# Designing a minibinder against a Pseudomonas acyl carrier protein

The site on this Pseudomonas acyl carrier protein posed a problem of mixed chemistry. An exposed tryptophan and several small nonpolar side chains lay among serines, aspartates and short loops. A binder had to cover the greasy parts without stranding the polar groups beside them. Every structure and effect on binding described here was computed by a predictive model, and none was measured.

Target sequence: MLTQTCPTFSAGELSRWLATRIADYVNLPLDAIEPDVPLSEYGLDSVYALTLVGEVGTHLGMAVDPTVIWDFPTLRTLAQALASNAGSC

Starting binder, 88 residues: SLEFLKMDEREILRVLEILKGSQPGMFVEAFLVLAIAYRASDDEEERRTLRRILRRFAEKLRRMAEGLSPEVREIVERLIEEIEEAIQ

In silico complex, binder last:
């Protein structure tokens, strides 16, 4: 059985974590963060988006491309992309 | 503001309108915002970080520009060159 040194997170776990961080930042209830709404529509500026990328990197224990939020600009697509990257570590 | 660029601001706004709602458009918007943040920063460590990030955005925008119409591509590529020059 192969042992991976990188943490593994499901898309669901990452989605909930991301939604919690975003809701706290924009001062909205968690259930207002919808999976298919572009994150920019919640008022996230580009500086905060980069801050969030840094937090994601710390949370996952891995380097994360700083452009990832712009590649995958909704909660659903971002969480799926991050889960795929973490799984292929 | 965009006064640090040699390009006519009206060209930039036209490209943003053409690309509105598309992935390349979102990248151009972020690129501009981050370049403005770089210019406004007095913190050398922050500028160094922004420069690295802006270079990564430029790299991706060049790839995206290959799929744009020739007129739009030319404007986007010129924008990339001017911002890269401004952050050297």
């Amino acid at each position: 059985m192969l042992t991976q040194t990188c943490p593994t997170f499901s898309a669901g776990e990452l989605s909930r974590w991301l939604a919690t961080r975003i809701a706290d930042y924009v001062n909205l209830p968690l259930d207002a963060i919808e999976p298919d709404v572009p994150l920019s529509e919640y008022g996230l500026d580009s500086v905060y988006a980069l801050t969030l990328v840094g937090e994601v990197g710390t949370h996952l224990g891995m380097a994360v491309d700083p452009t990832v939020i712009w590649d995958f600009p909704t909660l659903r697509t971002l969480a799926q992309a991050l889960a795929s990257n973490a799984g292929s570590c | 503001s965009l006064e640090f660029l040699k390009m006519d601001e009206r060209e930039i706004l036209r490209v943003l309108e053409i690309l509105k709602g598309s992935q390349p458009g979102m990248f151009v918007e972020a690129f501009l915002v981050l370049a403005i943040a770089y210019r406004a920063s007095d913190d050398e460590e922050e500028r160094r970080t922004l420069r690295r990030i802006l270079r990564r955005f430029a790299e991706k925008l060049r790839r995206m520009a290959e799929g744009l119409s020739p007129e739009v591509r030319e404007i986007v590529e010129r924008l990339i060159e001017e911002i890269e020059e401004a952050i050297q």

The starting design faced the target with its second and third helices. Binder F27, A30 and F57 gathered around target W70, while binder R56 and K60 formed salt bridges with the target's aspartates. Each trial altered the parent sequence, meaning the best design up to that point, and was compared with it. All mutations were in the binder.

## Trial 1: A37→F, R56→H and F57→W

Binder A37, in helix 2, had no steady contact. In helix 3, R56 paired with target D65 and touched T67, while F57 lay against T67 and W70. With A37→F, R56→H and F57→W together, predicted binding was judged worse.

No reliable pose emerged. Histidine is shorter than arginine and mostly neutral, so it may have given up the salt bridge, and either new bulky ring could have crowded its surroundings. These effects could not be separated.

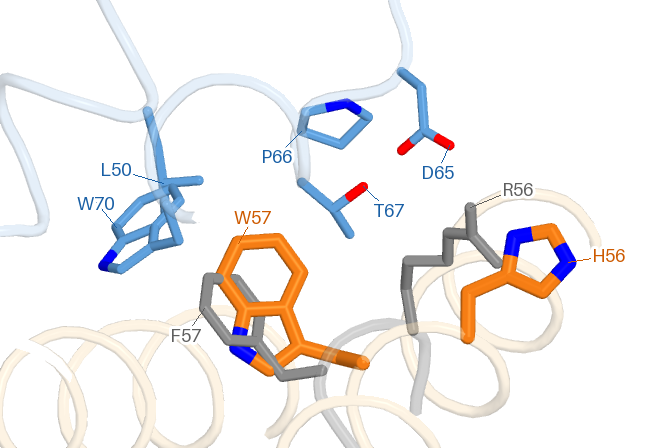
Binder F57→W and R56→H near target D65, T67 and W70, with old side chains in gray, new ones in orange and target residues in blue. Each close-up shows one of several predicted models, with close polar atoms joined by dashes; the text counts only contacts that most of the models share.

## Trial 2: Q23→Y

Binder Q23, near the start of helix 2, made a hydrogen bond to the backbone of target D71. With Q23→Y, the model suggested that the binder would hold the target less well.

The variant could not be placed with confidence. A rigid aromatic ring may have been awkward to fit where a flexible side chain had been.

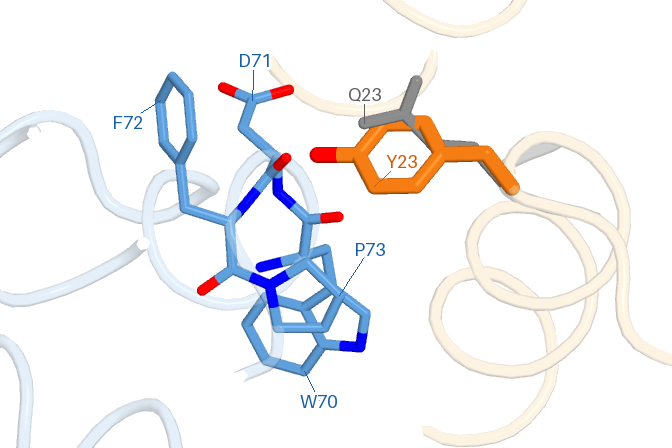
Q23→Y laid onto the earlier design's pose, beside target W70, D71, F72 and P73.

## Trial 3: Q23→M

Q23→M replaced the same glutamine, and its link to the target D71 backbone, with a flexible nonpolar chain. Compared with the parent sequence, it produced far tighter predicted binding and became the new parent.

The pose shifted. Binder M23 nestled against target S40, I69, W70 and P73, with backbone hydrogen bonds to S40 and W70. Binder G21 gained a backbone hydrogen bond to target S40, and binder M26 reached L44 and S46. Binder V33 lost its contact with S46, and R56 its contact with T67. Methionine probably suited this largely nonpolar niche because it could bend into it, offering a fit that neither polar glutamine nor stiff tyrosine could.

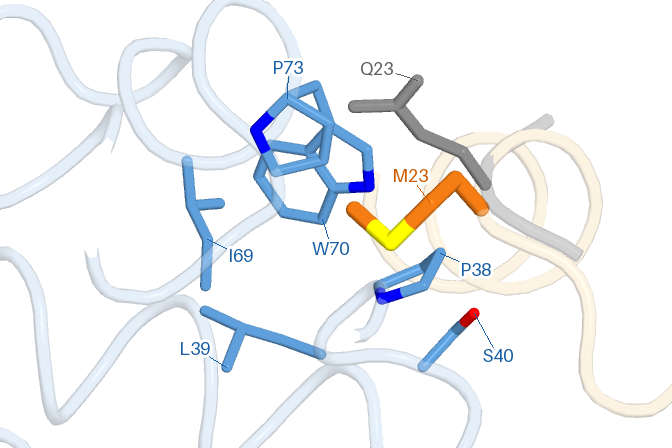
Q23→M, with the old binder laid onto the new pose, among target S40, I69, W70 and P73.

## Trial 4: E29→K

Binder E29, in helix 2, only grazed target S46. E29→K reversed its charge. In the model, this variant engaged the target far less strongly than the parent sequence did.

It had no dependable pose. So faint an original contact did not explain so large a loss, though the glutamate's negative charge may have mattered.

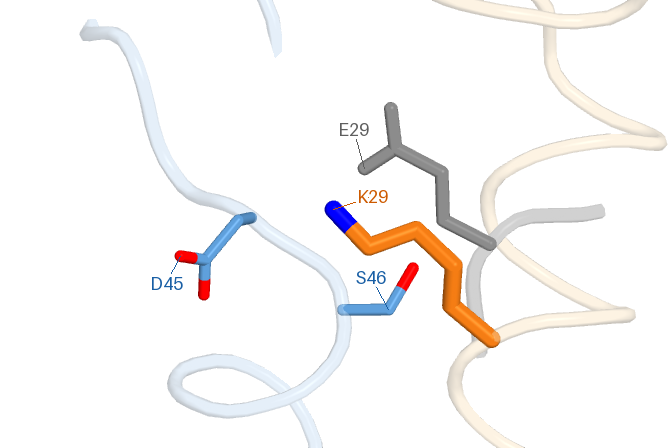
E29→K beside target D45 and S46.

## Trial 5: E29→Q

E29→Q kept the size of the glutamate at the edge of target S46 but removed its charge. With this mutation, the binder was expected to bind far less tightly.

Again the model settled on no clear arrangement. Since a neutral lookalike also fared badly, an unwelcome positive charge could not be the whole explanation for lysine. The carboxylate itself seemed to be important.

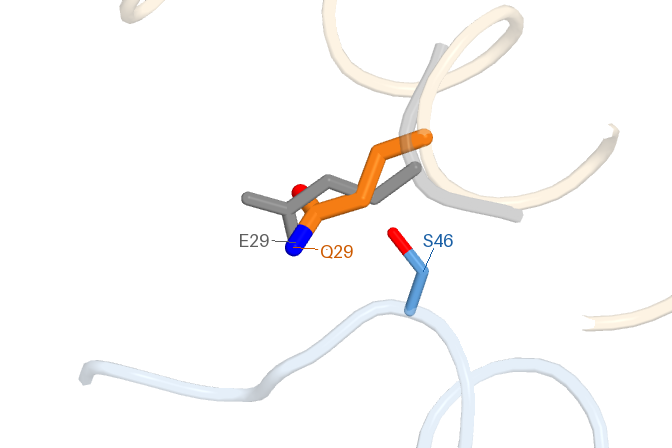
E29→Q next to target S46.

## Trial 6: E29→R

E29→R put a long, positive side chain with several hydrogen bond donors in place of the glutamate bordering target S46. Its predicted effect on binding was strongly unfavorable.

The pose was uncertain here too. Lysine, glutamine and arginine all lacked the negative charge, which might have served the local electrostatics or the binder's own fold. The contacts did not reveal which.

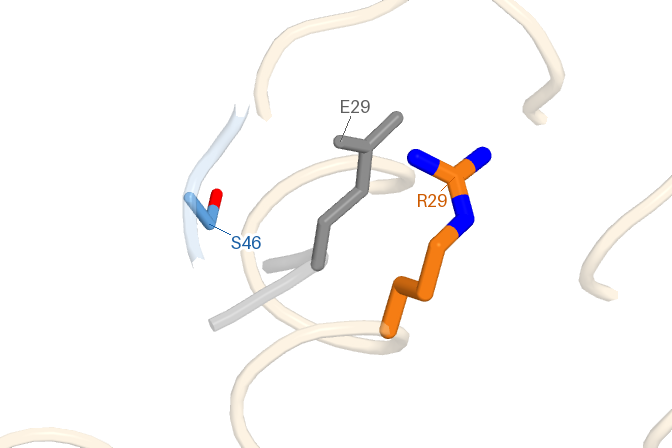
E29→R next to target S46.

## Trial 7: S22→R, M26→Q and E29→D

Binder S22, in a loop, brushed target S40, and E29 brushed S46. Between them, M26 lay against target S40, L44, S46, A49 and W70. The variant carrying S22→R, M26→Q and E29→D was judged far worse in predicted binding.

No trustworthy complex was obtained. Glutamine may have put a polar amide where methionine had covered nonpolar surface, and aspartate kept the charge at 29 but shortened its reach. With arginine added as well, no single mutation could be blamed.

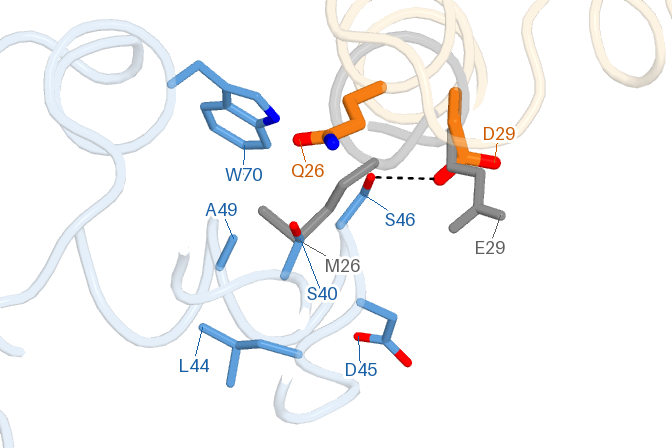
M26→Q and E29→D near target S40, L44, S46, A49 and W70.

## Trial 8: M26→W

M26→W enlarged the helix 2 residue that spanned target S40, L44, S46, A49 and W70. The calculation pointed to weaker binding than that of the parent sequence.

Binder W26 kept those neighbors, added target L39 and I69, and made hydrogen bonds involving backbone atoms with L44, S46 and W70. However, binder G21 and M23 both lost their hold on target S40. The large ring apparently won its contacts by displacing more useful ones nearby.

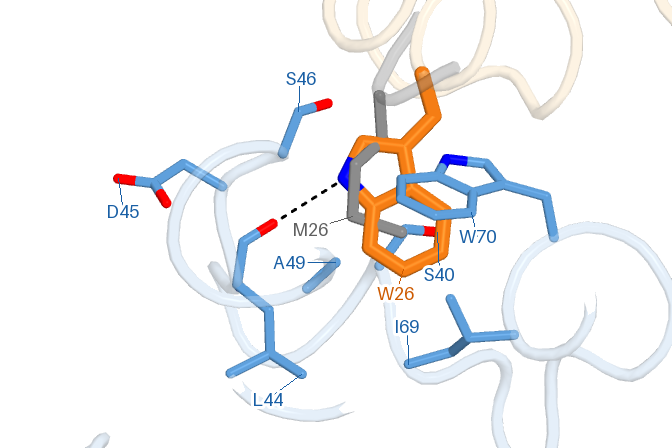
M26→W among target S40, L44, S46, A49, I69 and W70.

## Trial 9: I53→V, K60→E and M64→Q

In helix 3, binder I53 rested on target P66 and M64 on W70. K60 formed salt bridges with target D65 and D71 and a hydrogen bond to T67. Together, I53→V, K60→E and M64→Q produced far looser predicted binding.

The model could not dock the variant convincingly. A glutamate facing the aspartates was the likeliest cause, since it would turn attraction into repulsion, but that mutation was not tested alone.

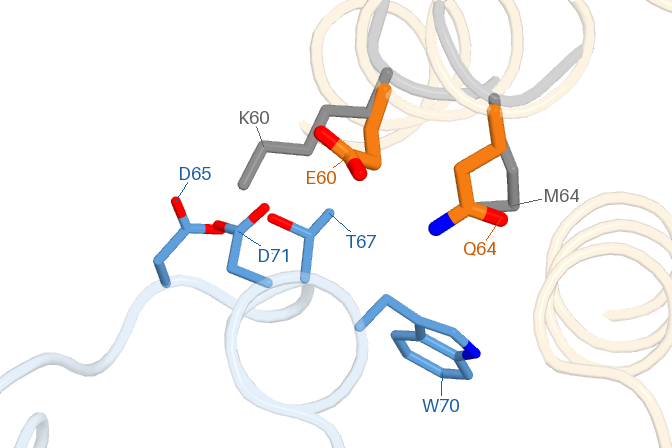
K60→E and M64→Q laid onto the earlier design's pose, near target D65, T67, W70 and D71.

## Trial 10: G21→A, F27→Y and L34→Q

Binder G21, in the loop, made a backbone hydrogen bond to target S40. In helix 2, F27 touched target T67 and W70, and L34 touched L50. With G21→A, F27→Y and L34→Q, the modelled binder engaged the target far less strongly.

Its placement was unresolved. The tyrosine hydroxyl and glutamine amide both brought polar groups to largely nonpolar contacts, which could have been costly, although their separate shares and that of alanine were unknown.

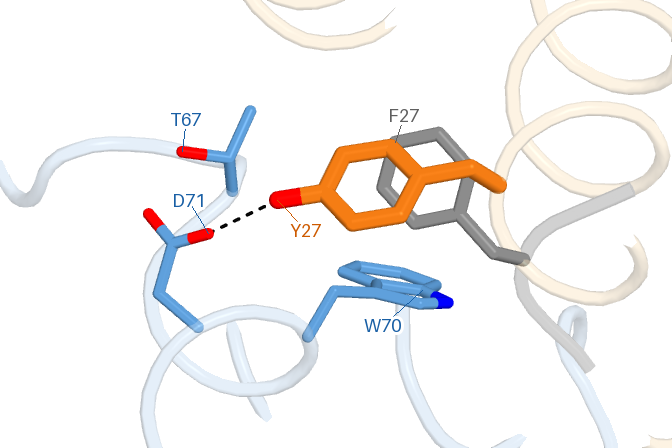
F27→Y near target T67, W70 and D71.

## Trial 11: G21→H

G21→H added a side chain to the loop residue whose backbone bonded to target S40. The binder was expected to bind about as tightly as before, and the parent sequence was kept.

Binder H21 retained the hydrogen bond and gained no other contact. An interaction made through the backbone evidently did not require glycine.

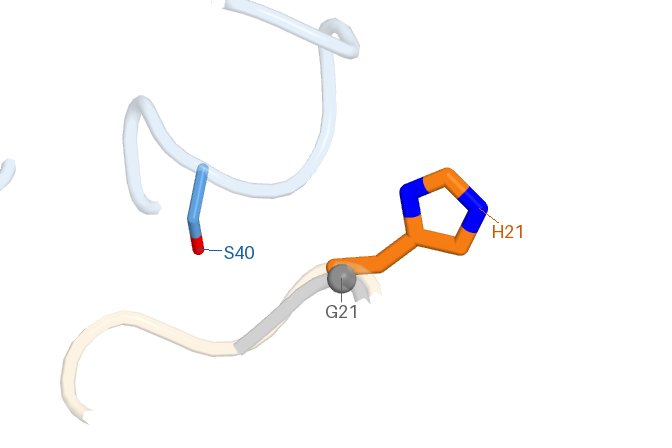
G21→H beside target S40.

## Trial 12: G21→S, V33→S and L34→K

Binder G21 bonded to target S40, while V33 and L34 covered target V47 and L50, respectively. The computed effect of G21→S, V33→S and L34→K was strongly unfavorable.

No credible pose remained. Because position 21 had tolerated histidine, suspicion fell mainly on the other mutations, which set a hydroxyl and a charge against a hydrophobic patch. Neither was isolated.

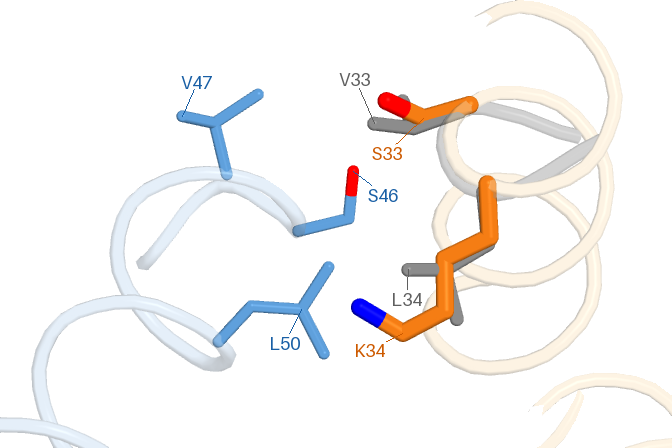
L34→K and V33→S laid onto the earlier design's pose, facing target S46, V47 and L50.

## Trial 13: F27→L

F27→L exchanged the aromatic ring lying against target T67 and W70 for a smaller branched hydrocarbon. Its predicted binding was judged better, and it became the parent sequence.

Binder L27 touched only W70. Binder M26 lost its contact with target S46, and K60 lost its salt bridge to D65 and hydrogen bond to T67. These losses did not account for the gain. Leucine may simply have fitted more comfortably beside the tryptophan while keeping it covered.

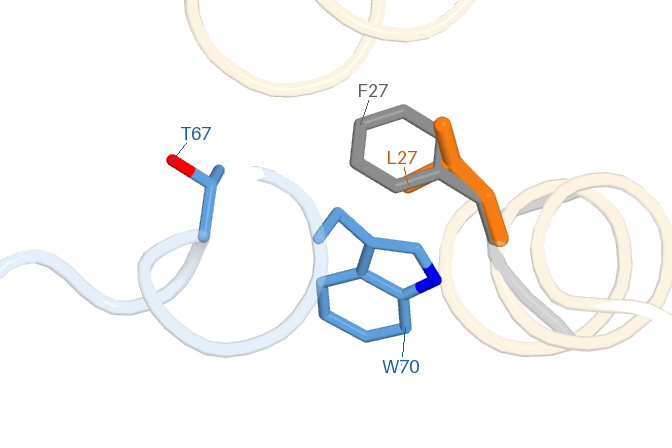
F27→L beside target T67 and W70.

## Trial 14: S22→T, P24→E and I53→V

Binder S22 lightly touched target S40, P24 had no steady contact, and I53 by now only skimmed target P66. With S22→T, P24→E and I53→V, the model favored tighter binding, and all three were carried forward.

Binder V53 sat more closely against P66, while T22 remained marginal and E24 made no lasting contact. The gain might have come from that closer fit or from changes around the start of helix 2, so the credit belonged to the set. I53→V had also appeared in trial 9, showing how little a poor combination says about each member.

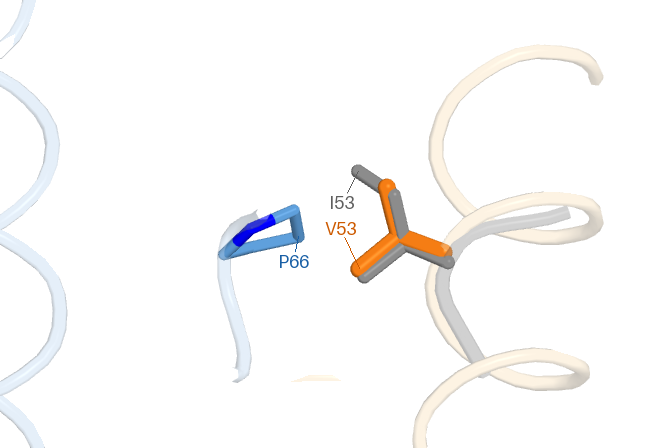
I53→V against target P66.

## Trial 15: R47→K

Binder R47, in helix 3, had no consistent contact with the target. R47→K produced roughly equivalent predicted binding and was not adopted.

The lysine also stayed clear of the target, as was reasonable for an exchange that kept the charge and lay away from the interface.

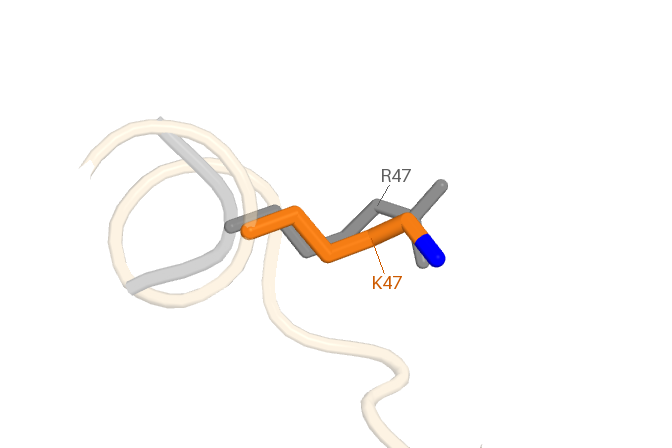
R47→K, with no target residue close enough to be drawn.

## Trial 16: L27→Q

L27→Q introduced an amide where the binder's leucine lay against target W70. This variant was modelled as engaging the target less strongly than the parent sequence.

Binder Q27 still touched W70, but binder K60 no longer did. A polar group probably made a poorer cover for the indole ring, even though the contact survived.

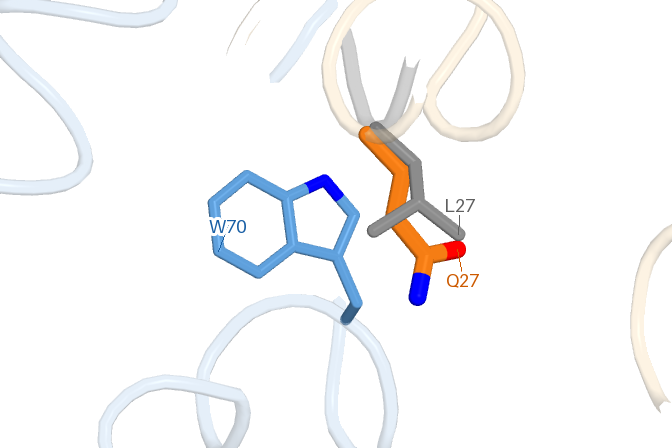
L27→Q beside target W70.

## Trial 17: L27→E

L27→E placed a full negative charge at the same contact with target W70. The binder was expected to bind far less tightly.

The model found no secure pose. Shielding a carboxylate from water is costly, and target D71 nearby may have added repulsion. The decline from leucine through glutamine to glutamate suggested a preference for a nonpolar side chain here.

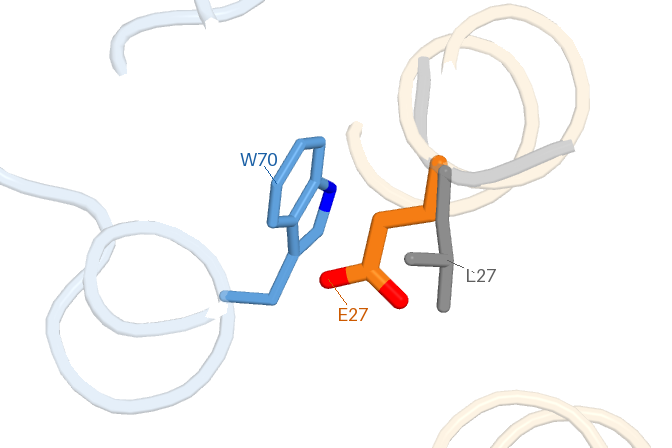
L27→E laid onto the earlier design's pose, beside target W70.

## Trial 18: T22→V, E29→R and F57→R

Binder T22 and E29 made glancing contacts with target S40 and S46, respectively, while F57 lay among target L50, P66, T67 and W70. The predicted effect of T22→V, E29→R and F57→R was strongly unfavorable.

The complex was left undefined. E29→R had been very damaging alone in an earlier parent and might have sufficed. Replacing a central phenylalanine with a charged residue could have added to the harm, but this trial could not show it.

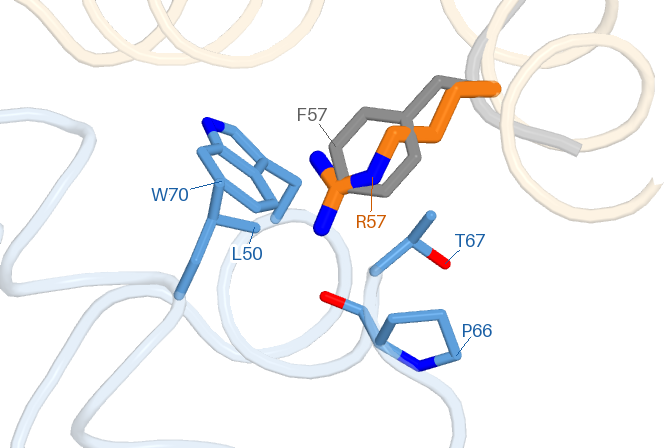
F57→R laid onto the earlier design's pose, among target L50, P66, T67 and W70.

## What the target wanted from a binder

The best design came from trial 14 and carried S22→T, Q23→M, P24→E, F27→L and I53→V. It was predicted to bind far better than the starting design, with a confidently modelled interface.

Final sequence: SLEFLKMDEREILRVLEILKGTMEGMLVEAFLVLAIAYRASDDEEERRTLRRVLRRFAEKLRRMAEGLSPEVREIVERLIEEIEEAIQ

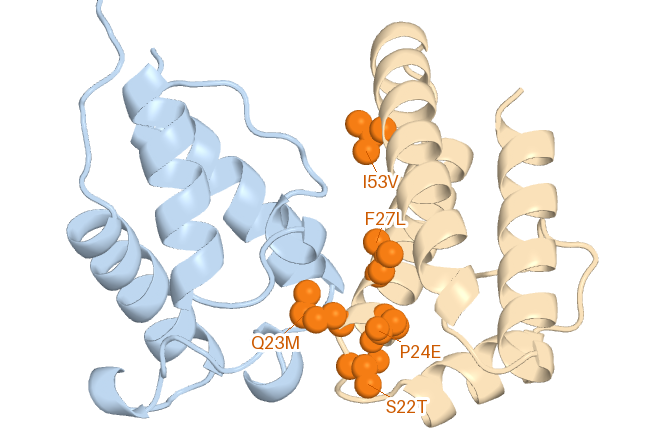
The whole final complex, with the target in pale blue, the binder in pale orange and the side chains that differ from the start as orange spheres.

The predictions favored a nonpolar collar around target W70, made of binder M23, M26, L27, A30 and F57. They preferred flexible methionine at 23, reaching target I69 and P73, methionine over tryptophan at 26, and leucine over phenylalanine at 27. Backbone hydrogen bonds from binder G21 and M23 to target S40 accompanied this arrangement.

Further along, binder V33, L34 and V53 covered target V47, L50 and P66, while R56 and K60 paired with target D65 and D71. Hydrophobic residues at the first three positions and positive ones at the other two looked worth keeping, although they were changed only in combinations. The predictions also strongly favored glutamate at binder position 29, despite its slight contact.

The changes they disfavored were large rings at 23 or 26, polar or charged groups at 27, and loss of the carboxylate at 29. Throughout, they favored side chains that fitted around W70 without disturbing their neighbors, even when that meant touching less of the target.